# An antibody against D-alanyl-D-alanine carboxypeptidase, in questions and answers

The target is D-alanyl-D-alanine carboxypeptidase from Enterobacterales, possibly one domain of it.

Target sequence: MNPLKAGKEFASEPVWFGDNDRASLGVDKDLYLTIPRGRMKDLKASYVLNTTELHAPLQKNQVVGTINFQLDGKTIDQRPLVVLQEIPEGNFFGKIIDYIKLMFHHWFG

Starting antibody, heavy then light variable domain, each numbered straight along its chain: VH: QVQLQQSGPELVKPGASVKMSCKASGYTFTKYAIGWVKQRTGQGLEWIGEITPGFDEAYYNEKFKDKATLTADKSSNTAYMQLSSLTSEDSAVYFCARENVEYYDGMDYWGQGTTVTVSS VL: DIELTQSPASLSASVGETVTITCRASGNIDDYLAWYQQKQGKSPQLLVYKASSLADGVPSRFSGSGSGTQYSLKINSLQPEDFGSYYCQHTSYDEPVTFGGGTKLEIK

Predicted complex (target, then binder):
Amino acid sequence: MNPLKAGKEFASEPVWFGDNDRASLGVDKDLYLTIPRGRMKDLKASYVLNTTELHAPLQKNQVVGTINFQLDGKTIDQRPLVVLQEIPEGNFFGKIIDYIKLMFHHWFG
Amino acid sequence: QVQLQQSGPELVKPGASVKMSCKASGYTFTKYAIGWVKQRTGQGLEWIGEITPGFDEAYYNEKFKDKATLTADKSSNTAYMQLSSLTSEDSAVYFCARENVEYYDGMDYWGQGTTVTVSS
Amino acid sequence: DIELTQSPASLSASVGETVTITCRASGNIDDYLAWYQQKQGKSPQLLVYKASSLADGVPSRFSGSGSGTQYSLKINSLQPEDFGSYYCQHTSYDEPVTFGGGTKLEIK
Repeated sequence: MNPLKAGKEFASEPVWFGDNDRASLGVDKDLYLTIPRGRMKDLKASYVLNTTELHAPLQKNQVVGTINFQLDGKTIDQRPLVVLQEIPEGNFFGKIIDYIKLMFHHWFG
Repeated sequence: QVQLQQSGPELVKPGASVKMSCKASGYTFTKYAIGWVKQRTGQGLEWIGEITPGFDEAYYNEKFKDKATLTADKSSNTAYMQLSSLTSEDSAVYFCARENVEYYDGMDYWGQGTTVTVSS
Repeated sequence: DIELTQSPASLSASVGETVTITCRASGNIDDYLAWYQQKQGKSPQLLVYKASSLADGVPSRFSGSGSGTQYSLKINSLQPEDFGSYYCQHTSYDEPVTFGGGTKLEIK
């Protein structure tokens, strides 16, 4: 059972201090699961990040979290969640702006 | 060294039930399904259904859902098929085969078959 | 359910000839197609999976091809041990498994 292909975006998350403000997250190899025939529709997927927020630079295939797969509320598999495309650091001006936004986010959010 | 060893031939009367076995060895029993296939003399192959022992869950061809019951015993690595309300149409060879339910590559290892003969 | 139409139903050929058996699906099966050989009185044996991949130990004179709804099994340079029955099978994860009607390959 291949519910998630390598390079396909599974999730998108904000990135701070990068030349792009969102990261595409997924798996770096085709993911295969062993489940009964006809149960694909019942499969639930979720993820958690290792950190509260992502900061550039981010490298392609860098592990940033875990994908959890559940069937009938029971975890049947877990896989690394990786960055699909690198996000280099942004320019000096953009990083200053992000620093200010992040300070306000932490104070008020 | 993957092997599926099926139970011996059955001679049964119309209206009875029969339960046959398929003992697996040489692999992790819960990582694969066991499919069951019917073949009447001189005829083609019919898929009856499959049991996924790791989930203790059977999936049936609609034609056979009222005829066959599929179960598995993980402690003995054995799959079972029971056929009920036997008629002459149920006289056939019945195969078990290991099914790949991760990559869906078909049936790579087969048992030797169990012959069921329904006679008055 | 996906229906598989296998042709021809029977075929006569001589040792050394090349033969092709076809399998047509009633809907797209995305290469979830297997081929089996069954010799008289024996269990089927997997030849090809995922339309074109040879199973372990299968001679390279066997090849599978096709996509979508049209699939073929080709046997180059027939050997005496190649005579028997051949079946295609739909193997997709979200549909019941189905077999083609079979092709009996006989010596001419």

Every structure and every binding outcome here is computed; none is measured.

## 1. Heavy A33Q, light S92D/Y93W/V97I

Q: In the starting antibody, heavy-chain Ala33 (CDR-H1) makes no steady contact. In CDR-L3, the backbone of light-chain Ser92 hydrogen-bonds to target Arg37, Tyr93 packs on target Met1 and Met40 and pairs backbone to backbone with Gly38, and Val97 only grazes Arg37. Does heavy A33Q with light S92D/Y93W/V97I weaken binding?

A: No, it is predicted to strengthen it, and all four substitutions carry forward as the running best. The side chain of Gln33 now hydrogen-bonds to the backbone of target Ile35. Asp92 keeps its backbone bond, Trp93 stays on Met1 and Met40 while its backbone bonds to Arg37, and Ile97 packs on Arg37. A polar side chain at 33 can make a bond that alanine cannot, which may help, but the four changes are not separated.

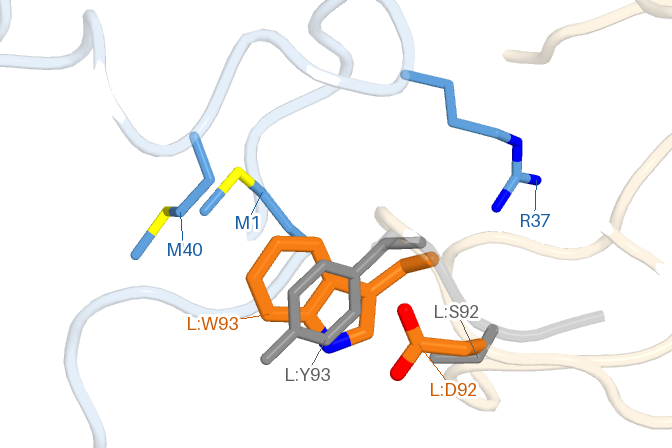
Light-chain Y93W and S92D near target Met1, Arg37 and Met40, with old side chains in gray, new ones in orange and target residues in blue. In every panel, a dashed line is a polar contact in that particular model; the discussion ignores those that don't recur across predictions.

## 2. Heavy P53I/E57D, light S53N

Q: In CDR-H2, heavy-chain Glu57 packs on target Pro36 and forms a salt bridge with Arg39, while Pro53 touches nothing steadily. Light-chain Ser53 (CDR-L2) is also free of the target. Were the antibody to carry heavy P53I/E57D and light S53N, how would it fare against the running best?

A: Likely on par, by prediction, so the running best stays as it is. Asp57 still packs on Pro36 but loses the salt bridge with Arg39; Ile53 and Asn53 remain without contacts. Heavy-chain Gln33 also comes to pack on Thr34. The Arg39 salt bridge perhaps contributes little here.

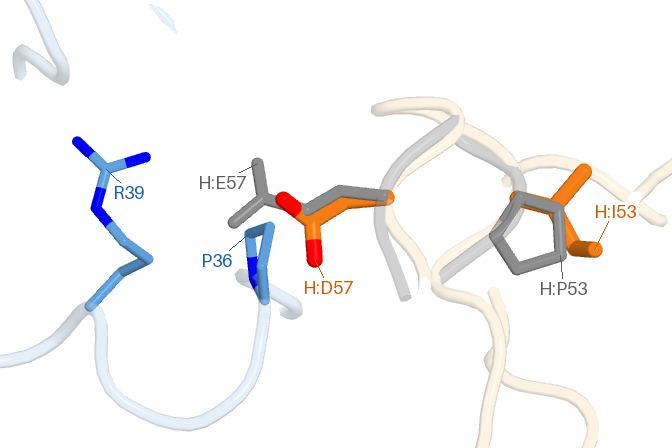
Heavy-chain E57D and P53I near target Pro36 and Arg39.

## 3. Heavy K31L/V101E, light W93Y/E95S

Q: The backbone of heavy-chain Lys31 (CDR-H1) bonds to target Thr34, and Val101 (CDR-H3) brushes Met1, Tyr32 and Thr34. Light-chain Trp93 packs on Met1 and Met40 with a backbone bond to Arg37, and Glu95 makes a backbone bond to Arg37 too. Tag the heavy K31L/V101E, light W93Y/E95S variant with one of: better, worse, tie.

A: Tie, as predicted; none of these substitutions is kept. Leu31 and Ser95 retain their backbone bonds. Tyr93 keeps Met1 and the Arg37 bond but leaves Met40. The side chain of Glu101 bonds to the backbone of Met1 and packs on Tyr32 and Thr34, and heavy-chain Asp105 gains a salt bridge with Arg37. Bonds made by the binder's backbone probably tolerate these side-chain swaps.

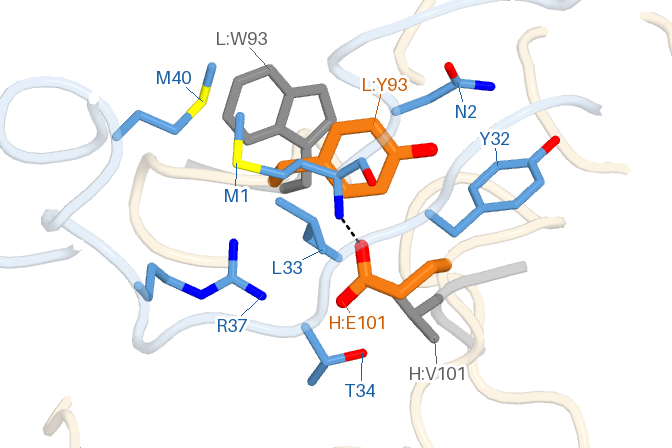
Light-chain W93Y and heavy-chain V101E among target Met1, Asn2, Tyr32, Leu33, Thr34, Arg37 and Met40.

## 4. Heavy Y59G/Y104N, light D92G

Q: Heavy-chain Tyr59 (CDR-H2) packs on target Arg37, Tyr104 (CDR-H3) has no steady contact, and light-chain Asp92 makes its backbone bond to Arg37. Does heavy Y59G/Y104N with light D92G weaken binding?

A: Yes, it is predicted to, and the running best is unchanged. Gly59 touches nothing, Asn104 stays free, and Gly92 keeps its bond. Elsewhere, Trp93 loses its bond to Arg37 and light-chain Asp94 lets go of Gly38, despite new contacts from heavy-chain Val101 to Arg37 and Glu102 to Leu33. Glycine has no side chain to cover Arg37, a plausible part of the loss, though not an isolated one.

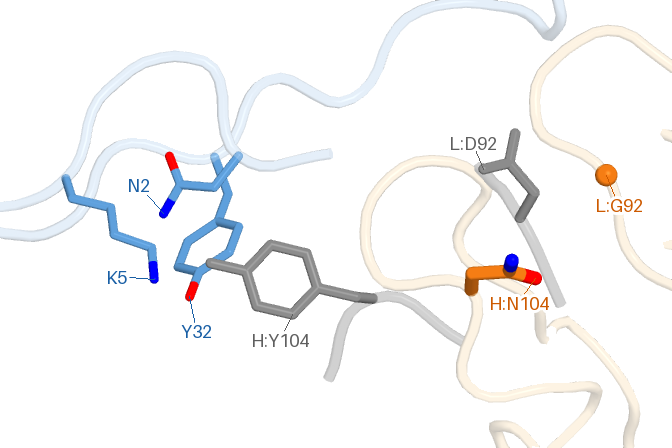
Light-chain D92G and heavy-chain Y104N near target Asn2, Lys5 and Tyr32.

## 5. Heavy V101I/E102R/Y104W, light I97R

Q: In CDR-H3, heavy-chain Val101 brushes target Met1, Tyr32 and Thr34, Glu102 skims Tyr32, and Tyr104 is free. Light-chain Ile97 packs on Arg37. Were the antibody to carry heavy V101I/E102R/Y104W and light I97R, how would it fare against the running best?

A: Likely worse, by prediction, so all four are dropped. Ile101 packs on Met1 and Tyr32, Arg102 packs on Tyr32, and Trp104 remains free. Arg97 still packs on Arg37 but brings a like charge close to it. Heavy-chain Glu99 loses its salt bridge with Arg37, and light-chain Asp94 loses Gly38. Repulsion between the two arginines may be part of the cost.

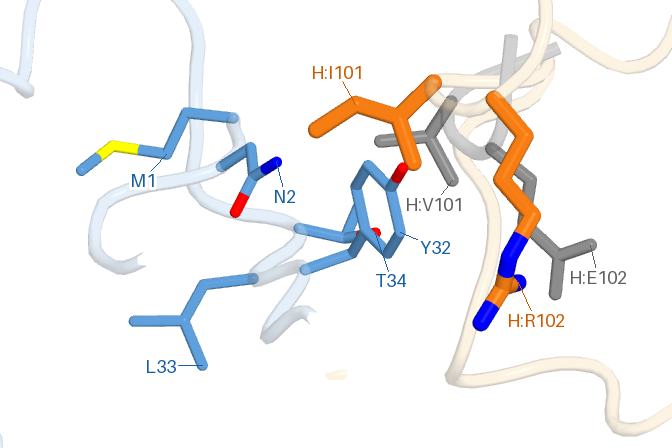
Heavy-chain V101I and E102R near target Met1, Asn2, Tyr32, Leu33 and Thr34.

## 6. Heavy Q33T/E50Y/T52N

Q: The side chain of heavy-chain Gln33 bonds to the backbone of target Ile35. In CDR-H2, Glu50 packs on Arg37 and forms a salt bridge with it, and Thr52 packs on Pro36. Tag the heavy Q33T/E50Y/T52N variant with one of: better, worse, tie.

A: Worse, and by a large predicted margin; the running best stands. The model gives no placement reliable enough to describe new contacts. Tyrosine cannot replace the negative charge that Glu50 offers Arg37, a likely contributor, but the three substitutions arrive together.

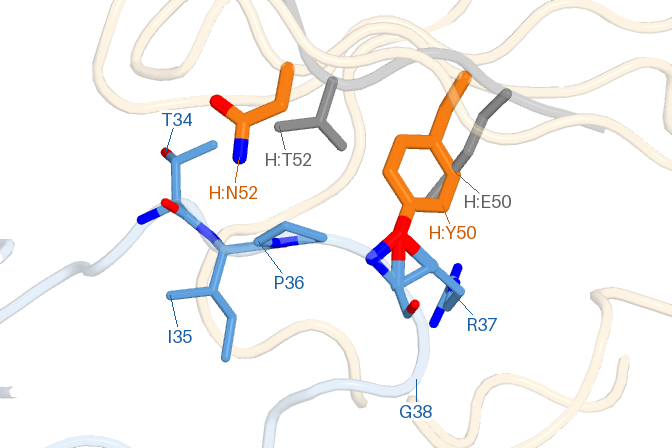
Heavy-chain T52N and E50Y near target Thr34, Ile35, Pro36, Arg37 and Gly38.

## 7. Heavy E102Y, light D94W/I97W

Q: Heavy-chain Glu102 skims target Tyr32. The side chain of light-chain Asp94 bonds to the backbone of Gly38, Arg39 and Met40 and packs on Gly38 and Met40, while Ile97 packs on Arg37. Does heavy E102Y with light D94W/I97W weaken binding?

A: Yes, binding is expected to weaken, and nothing carries forward. Tyr102 finds new partners, packing on Ile35 and Met40 and bonding through its side chain to the backbone of Pro36. Trp97 keeps Arg37, but Trp94 has no steady contact and Asp92 loses its backbone bond. The loss of the small, polar Asp94 probably outweighs the gains.

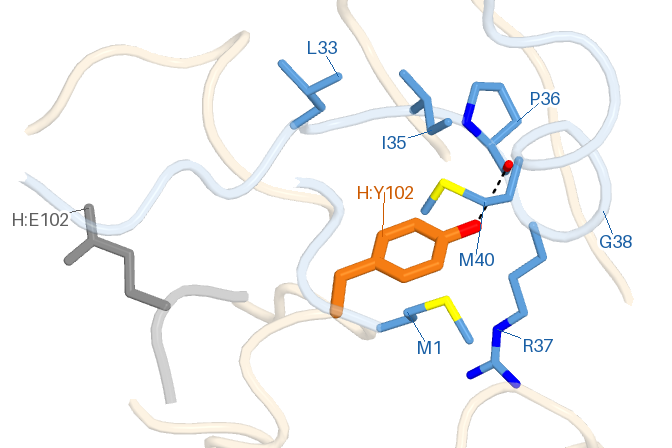
Heavy-chain E102Y near target Met1, Leu33, Ile35, Pro36, Arg37, Gly38 and Met40, with the old binder laid onto the new pose.

## 8. Heavy F55M/Y104K, light D92S/D94E

Q: Heavy-chain Phe55 (CDR-H2) packs on target Ile35, Pro36, Leu71 and Ile76; Tyr104 is free. Light-chain Asp92 makes a backbone bond to Arg37, and Asp94 holds Gly38, Arg39 and Met40 as before. Were the antibody to carry heavy F55M/Y104K and light D92S/D94E, how would it fare against the running best?

A: Likely on par, by prediction, and the running best does not change. Met55 keeps Pro36 and Leu71, Lys104 stays free, and Ser92 retains its bond. The side chain of Glu94 still bonds to the backbone of Gly38 and packs there. The substitutions at 55 and 94 preserve greasy and acidic character respectively, which may be why they are tolerated.

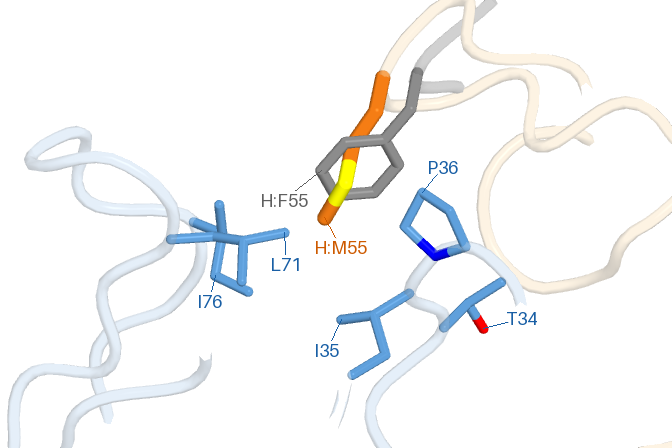
Heavy-chain F55M near target Thr34, Ile35, Pro36, Leu71 and Ile76.

## 9. Heavy E50Q/E57S/E99L

Q: Heavy-chain Glu50 and Glu99 (CDR-H3) both form salt bridges with target Arg37, and Glu50 also packs on it. Glu57 packs on Pro36 and forms a salt bridge with Arg39. Tag the heavy E50Q/E57S/E99L variant with one of: better, worse, tie.

A: Worse, with a large predicted drop, so the three glutamates stay. No dependable pose emerges from which to read contacts. The variant removes negative charge facing two arginines, the likely problem, though the share of each position is unknown.

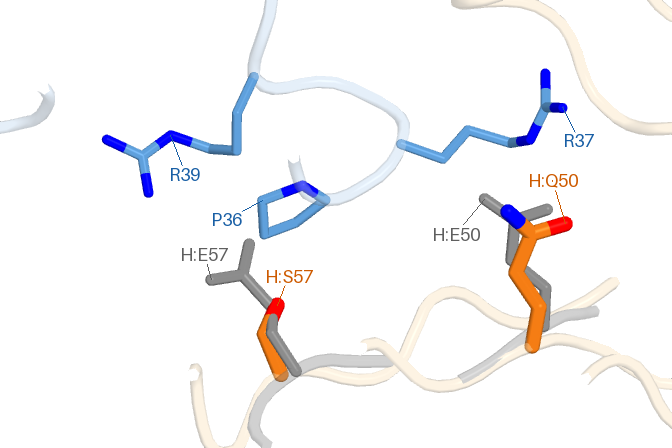
Heavy-chain E57S and E50Q near target Pro36, Arg37 and Arg39.

## 10. Heavy Y104R, light W93Y/E95Q/I97V

Q: Heavy-chain Tyr104 is free of the target. Light-chain Trp93 packs on target Met1 and Met40 and makes a backbone bond to Arg37, Glu95 makes another, and Ile97 packs on Arg37. Does heavy Y104R with light W93Y/E95Q/I97V weaken binding?

A: No, binding is predicted to be about unaffected, and the running best is retained. Arg104 stays free and Gln95 keeps its bond. Tyr93 holds only Met40, Val97 merely grazes Arg37, and Asp94 loses contacts with Gly38 and Met40. In exchange, heavy-chain Val101 packs on Arg37 and Glu102 engages Leu33, which may offset the losses.

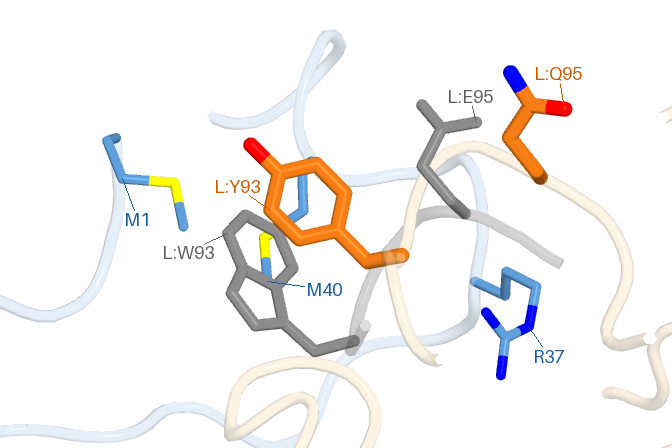
Light-chain W93Y and E95Q near target Met1, Arg37 and Met40.

## 11. Heavy E99D, light D92E/D94A

Q: Heavy-chain Glu99 forms its salt bridge with target Arg37, and light-chain Asp92 makes a backbone bond to the same residue. The side chain of light-chain Asp94 bonds to the backbone of Gly38, Arg39 and Met40. Were the antibody to carry heavy E99D and light D92E/D94A, how would it fare against the running best?

A: Likely far worse, by prediction; none of the three is adopted. The modelled complex is too uncertain to give new contacts. Alanine has no polar side chain to replace Asp94's bonds, a likely factor, but the variant does not isolate it from the other two changes.

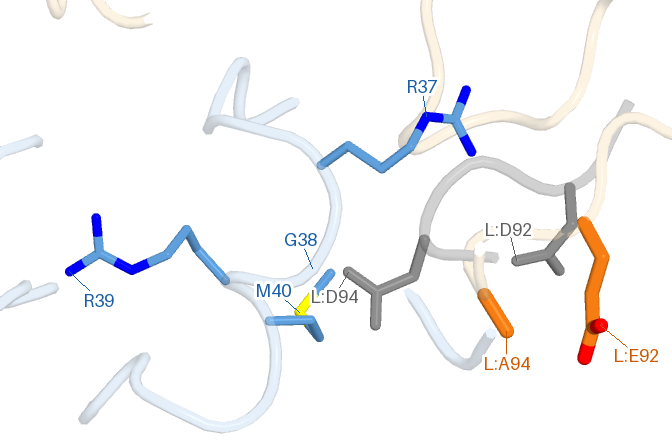
Light-chain D94A and D92E near target Arg37, Gly38, Arg39 and Met40.

## 12. Heavy Y32F/F55V/Y59R, light P96R

Q: Heavy-chain Tyr32 (CDR-H1) grazes target Thr34, Phe55 packs on Ile35, Pro36, Leu71 and Ile76, and Tyr59 packs on Arg37. Light-chain Pro96 grazes Arg37. Tag the heavy Y32F/F55V/Y59R, light P96R variant with one of: better, worse, tie.

A: Tie, as predicted, leaving the running best in place. Phe32 still grazes Thr34, Val55 keeps only Pro36, and Arg96 touches nothing. Arg59 packs on Arg37 and its side chain bonds to that residue's backbone, though it lies near the like charge of Arg39. Gln33 and Val101 gain packing, while Asp94 loses its bond to Met40. The new contacts may make up for the smaller side chain at 55.

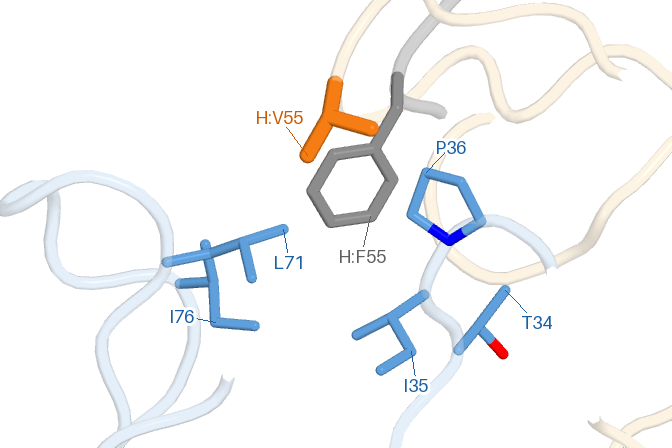
Heavy-chain F55V near target Thr34, Ile35, Pro36, Leu71 and Ile76.

## 13. Heavy E57D, light E95S/P96T

Q: Heavy-chain Glu57 packs on target Pro36 and forms a salt bridge with Arg39. Light-chain Glu95 makes a backbone bond to Arg37, which Pro96 only grazes. Does heavy E57D with light E95S/P96T weaken binding?

A: No, it is predicted to strengthen it, and all three substitutions join the running best. Asp57 keeps Pro36 without the salt bridge, Ser95 keeps its backbone bond, and Thr96 still grazes Arg37. Heavy-chain Gln33 now packs on Thr34, and Val101 on Met1 and Tyr32. The direct contacts of the changed residues do not explain the gain; the added packing elsewhere may contribute.

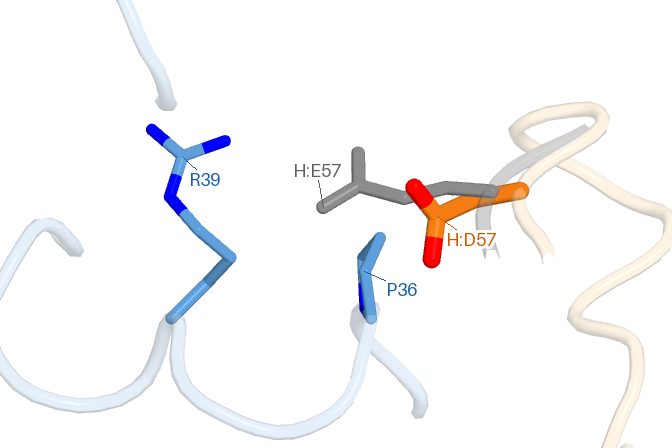
Heavy-chain E57D near target Pro36 and Arg39.

## 14. Heavy Y32G/F55A/D57R, light D94Y

Q: Heavy-chain Tyr32 grazes target Thr34, Phe55 packs on Ile35, Pro36, Leu71 and Ile76, and Asp57 packs on Pro36. Light-chain Asp94 pairs with Gly38 through its backbone, and its side chain bonds to the backbone of Gly38, Arg39 and Met40. Were the antibody to carry heavy Y32G/F55A/D57R and light D94Y, how would it fare against the running best?

A: Likely far worse, by prediction, so the running best is untouched. The new arrangement cannot be modelled with confidence. Arg57 swaps a negative charge for a positive one in a region with target arginines, a plausible handicap, but any of the four could matter.

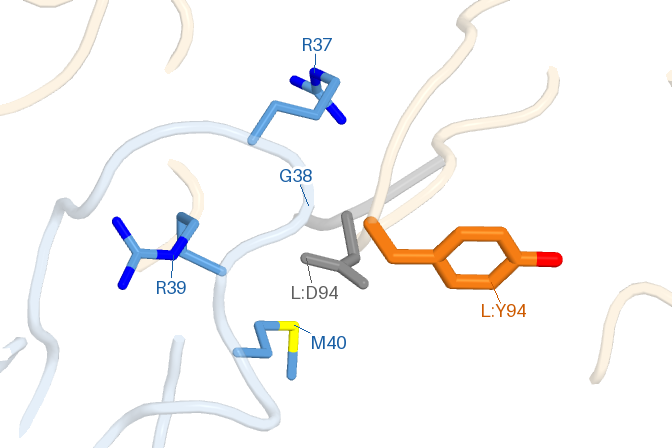
Light-chain D94Y near target Arg37, Gly38, Arg39 and Met40, with the variant laid onto the earlier design's pose.

## 15. Heavy T28A/P53I, light T91G

Q: Heavy-chain Thr28 (CDR-H1) and Pro53 (CDR-H2) and light-chain Thr91 (CDR-L3) all lack steady contact with the target. Tag the heavy T28A/P53I, light T91G variant with one of: better, worse, tie.

A: Better, as predicted, and all three substitutions enter the running best. Ala28, Ile53 and Gly91 still touch nothing. Instead, heavy-chain Val101 packs on target Leu33, and Tyr104 packs on and hydrogen-bonds with Tyr32. Asp92 loses its backbone bond to Arg37, and Trp93 leaves Met40. Any benefit is therefore probably indirect, and the contacts do not show which change is responsible.

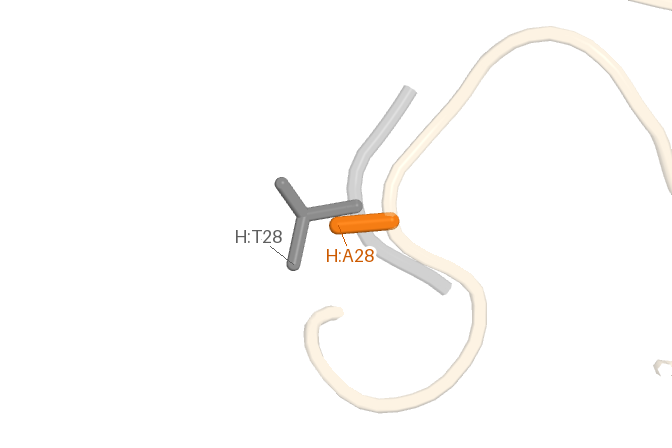
Heavy-chain T28A, with no target residue close enough to be drawn.

## 16. Heavy T52R/E102P/Y104F

Q: Heavy-chain Thr52 packs on target Pro36, Glu102 packs on Tyr32, and Tyr104 both packs on and hydrogen-bonds with Tyr32. Does heavy T52R/E102P/Y104F weaken binding?

A: Yes, and the predicted loss is large; nothing is carried forward. There is no trustworthy pose to show what the new residues touch. Phenylalanine lacks the hydroxyl of Tyr104 and so cannot keep that side-chain bond, which may contribute alongside the other two changes.

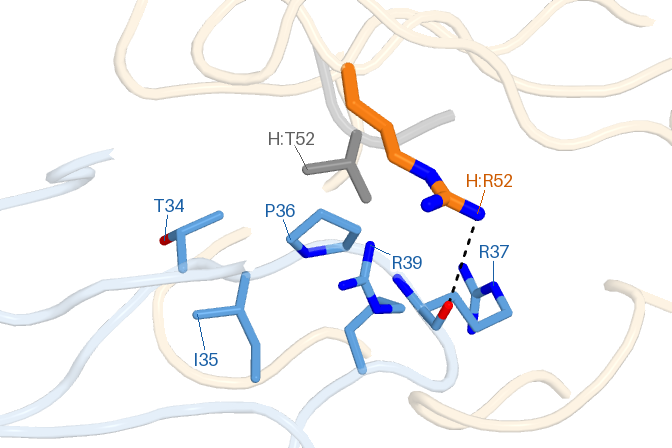
Heavy-chain T52R near target Thr34, Ile35, Pro36, Arg37 and Arg39.

## 17. Heavy T52E/F55I, light D94Y/S95P

Q: Heavy-chain Thr52 packs on target Pro36, and Phe55 on Ile35, Pro36, Leu71 and Ile76. Light-chain Asp94 binds Gly38, Arg39 and Met40, and Ser95 makes a backbone bond to Arg37. Were the antibody to carry heavy T52E/F55I and light D94Y/S95P, how would it fare against the running best?

A: Likely far worse, by prediction, and the running best remains. Again the model cannot settle on a pose. Tyrosine is bulkier than Asp94 and lacks its charge, a likely difficulty, though the variant does not single it out.

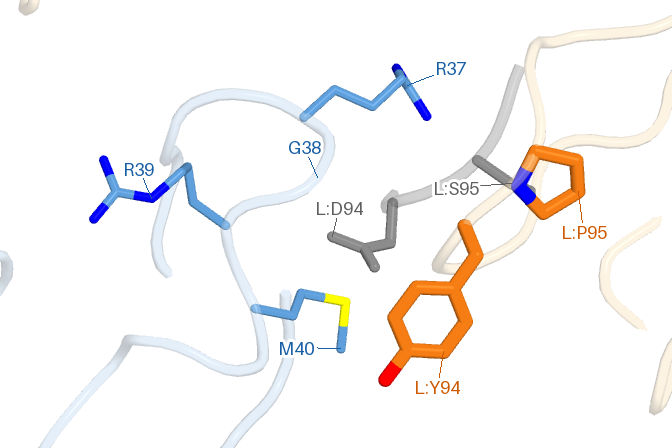
Light-chain D94Y and S95P near target Arg37, Gly38, Arg39 and Met40, with the variant laid onto the earlier design's pose.

## The overall best

The best design is the variant from question 15, predicted to bind far better than the starting antibody, with a modelled interface of moderate confidence.

Final antibody, heavy then light variable domain: VH: QVQLQQSGPELVKPGASVKMSCKASGYAFTKYQIGWVKQRTGQGLEWIGEITIGFDDAYYNEKFKDKATLTADKSSNTAYMQLSSLTSEDSAVYFCARENVEYYDGMDYWGQGTTVTVSS VL: DIELTQSPASLSASVGETVTITCRASGNIDDYLAWYQQKQGKSPQLLVYKASSLADGVPSRFSGSGSGTQYSLKINSLQPEDFGSYYCQHGDWDSTITFGGGTKLEIK

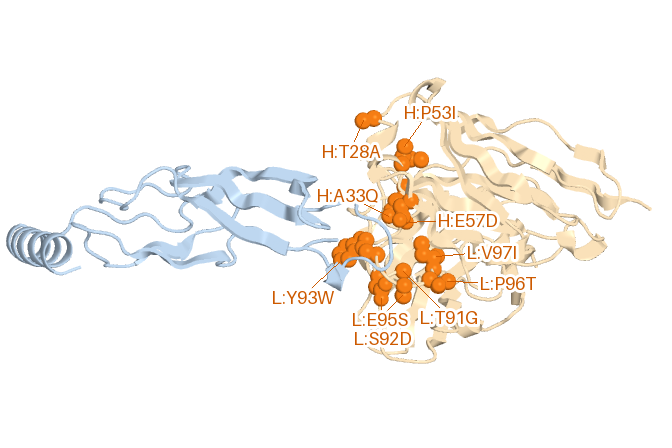
The whole final complex, target in pale blue and binder in pale orange, with side chains that differ from the start as orange spheres.

## What this target wants from a binder

Q: Which positions carry the interface, and what does each need?

A: The predictions favor negative charge around target Arg37: heavy-chain Glu50 and Glu99 form salt bridges with it, and every variant that changes either fares far worse, always with other changes present. At heavy-chain 57, aspartate serves as well as glutamate, while serine and arginine appear only in failures.

Light-chain 94 favors a small acid that reaches the backbone of Gly38, Arg39 and Met40. Glutamate is tolerated; tryptophan, alanine and tyrosine all occur in losing variants. Heavy-chain Thr52, on Pro36, is best left alone, since asparagine, arginine and glutamate each accompany large losses.

Heavy-chain 55 favors a greasy side chain. Methionine and valine pass, but alanine and isoleucine fall in failed combinations, so the limits are unclear. Glutamine at heavy-chain 33 and tryptophan at light-chain 93 suit the best design, yet tyrosine at 93 also ties. At light-chain 97, isoleucine or valine looks safer than arginine or tryptophan.

Light-chain 95 works mainly through its backbone and accepts serine or glutamine; proline appears only in a failure. Above all, the predictions advise against adding positive charge beside Arg37 and Arg39 without a compensating contact, and against removing several acids at once.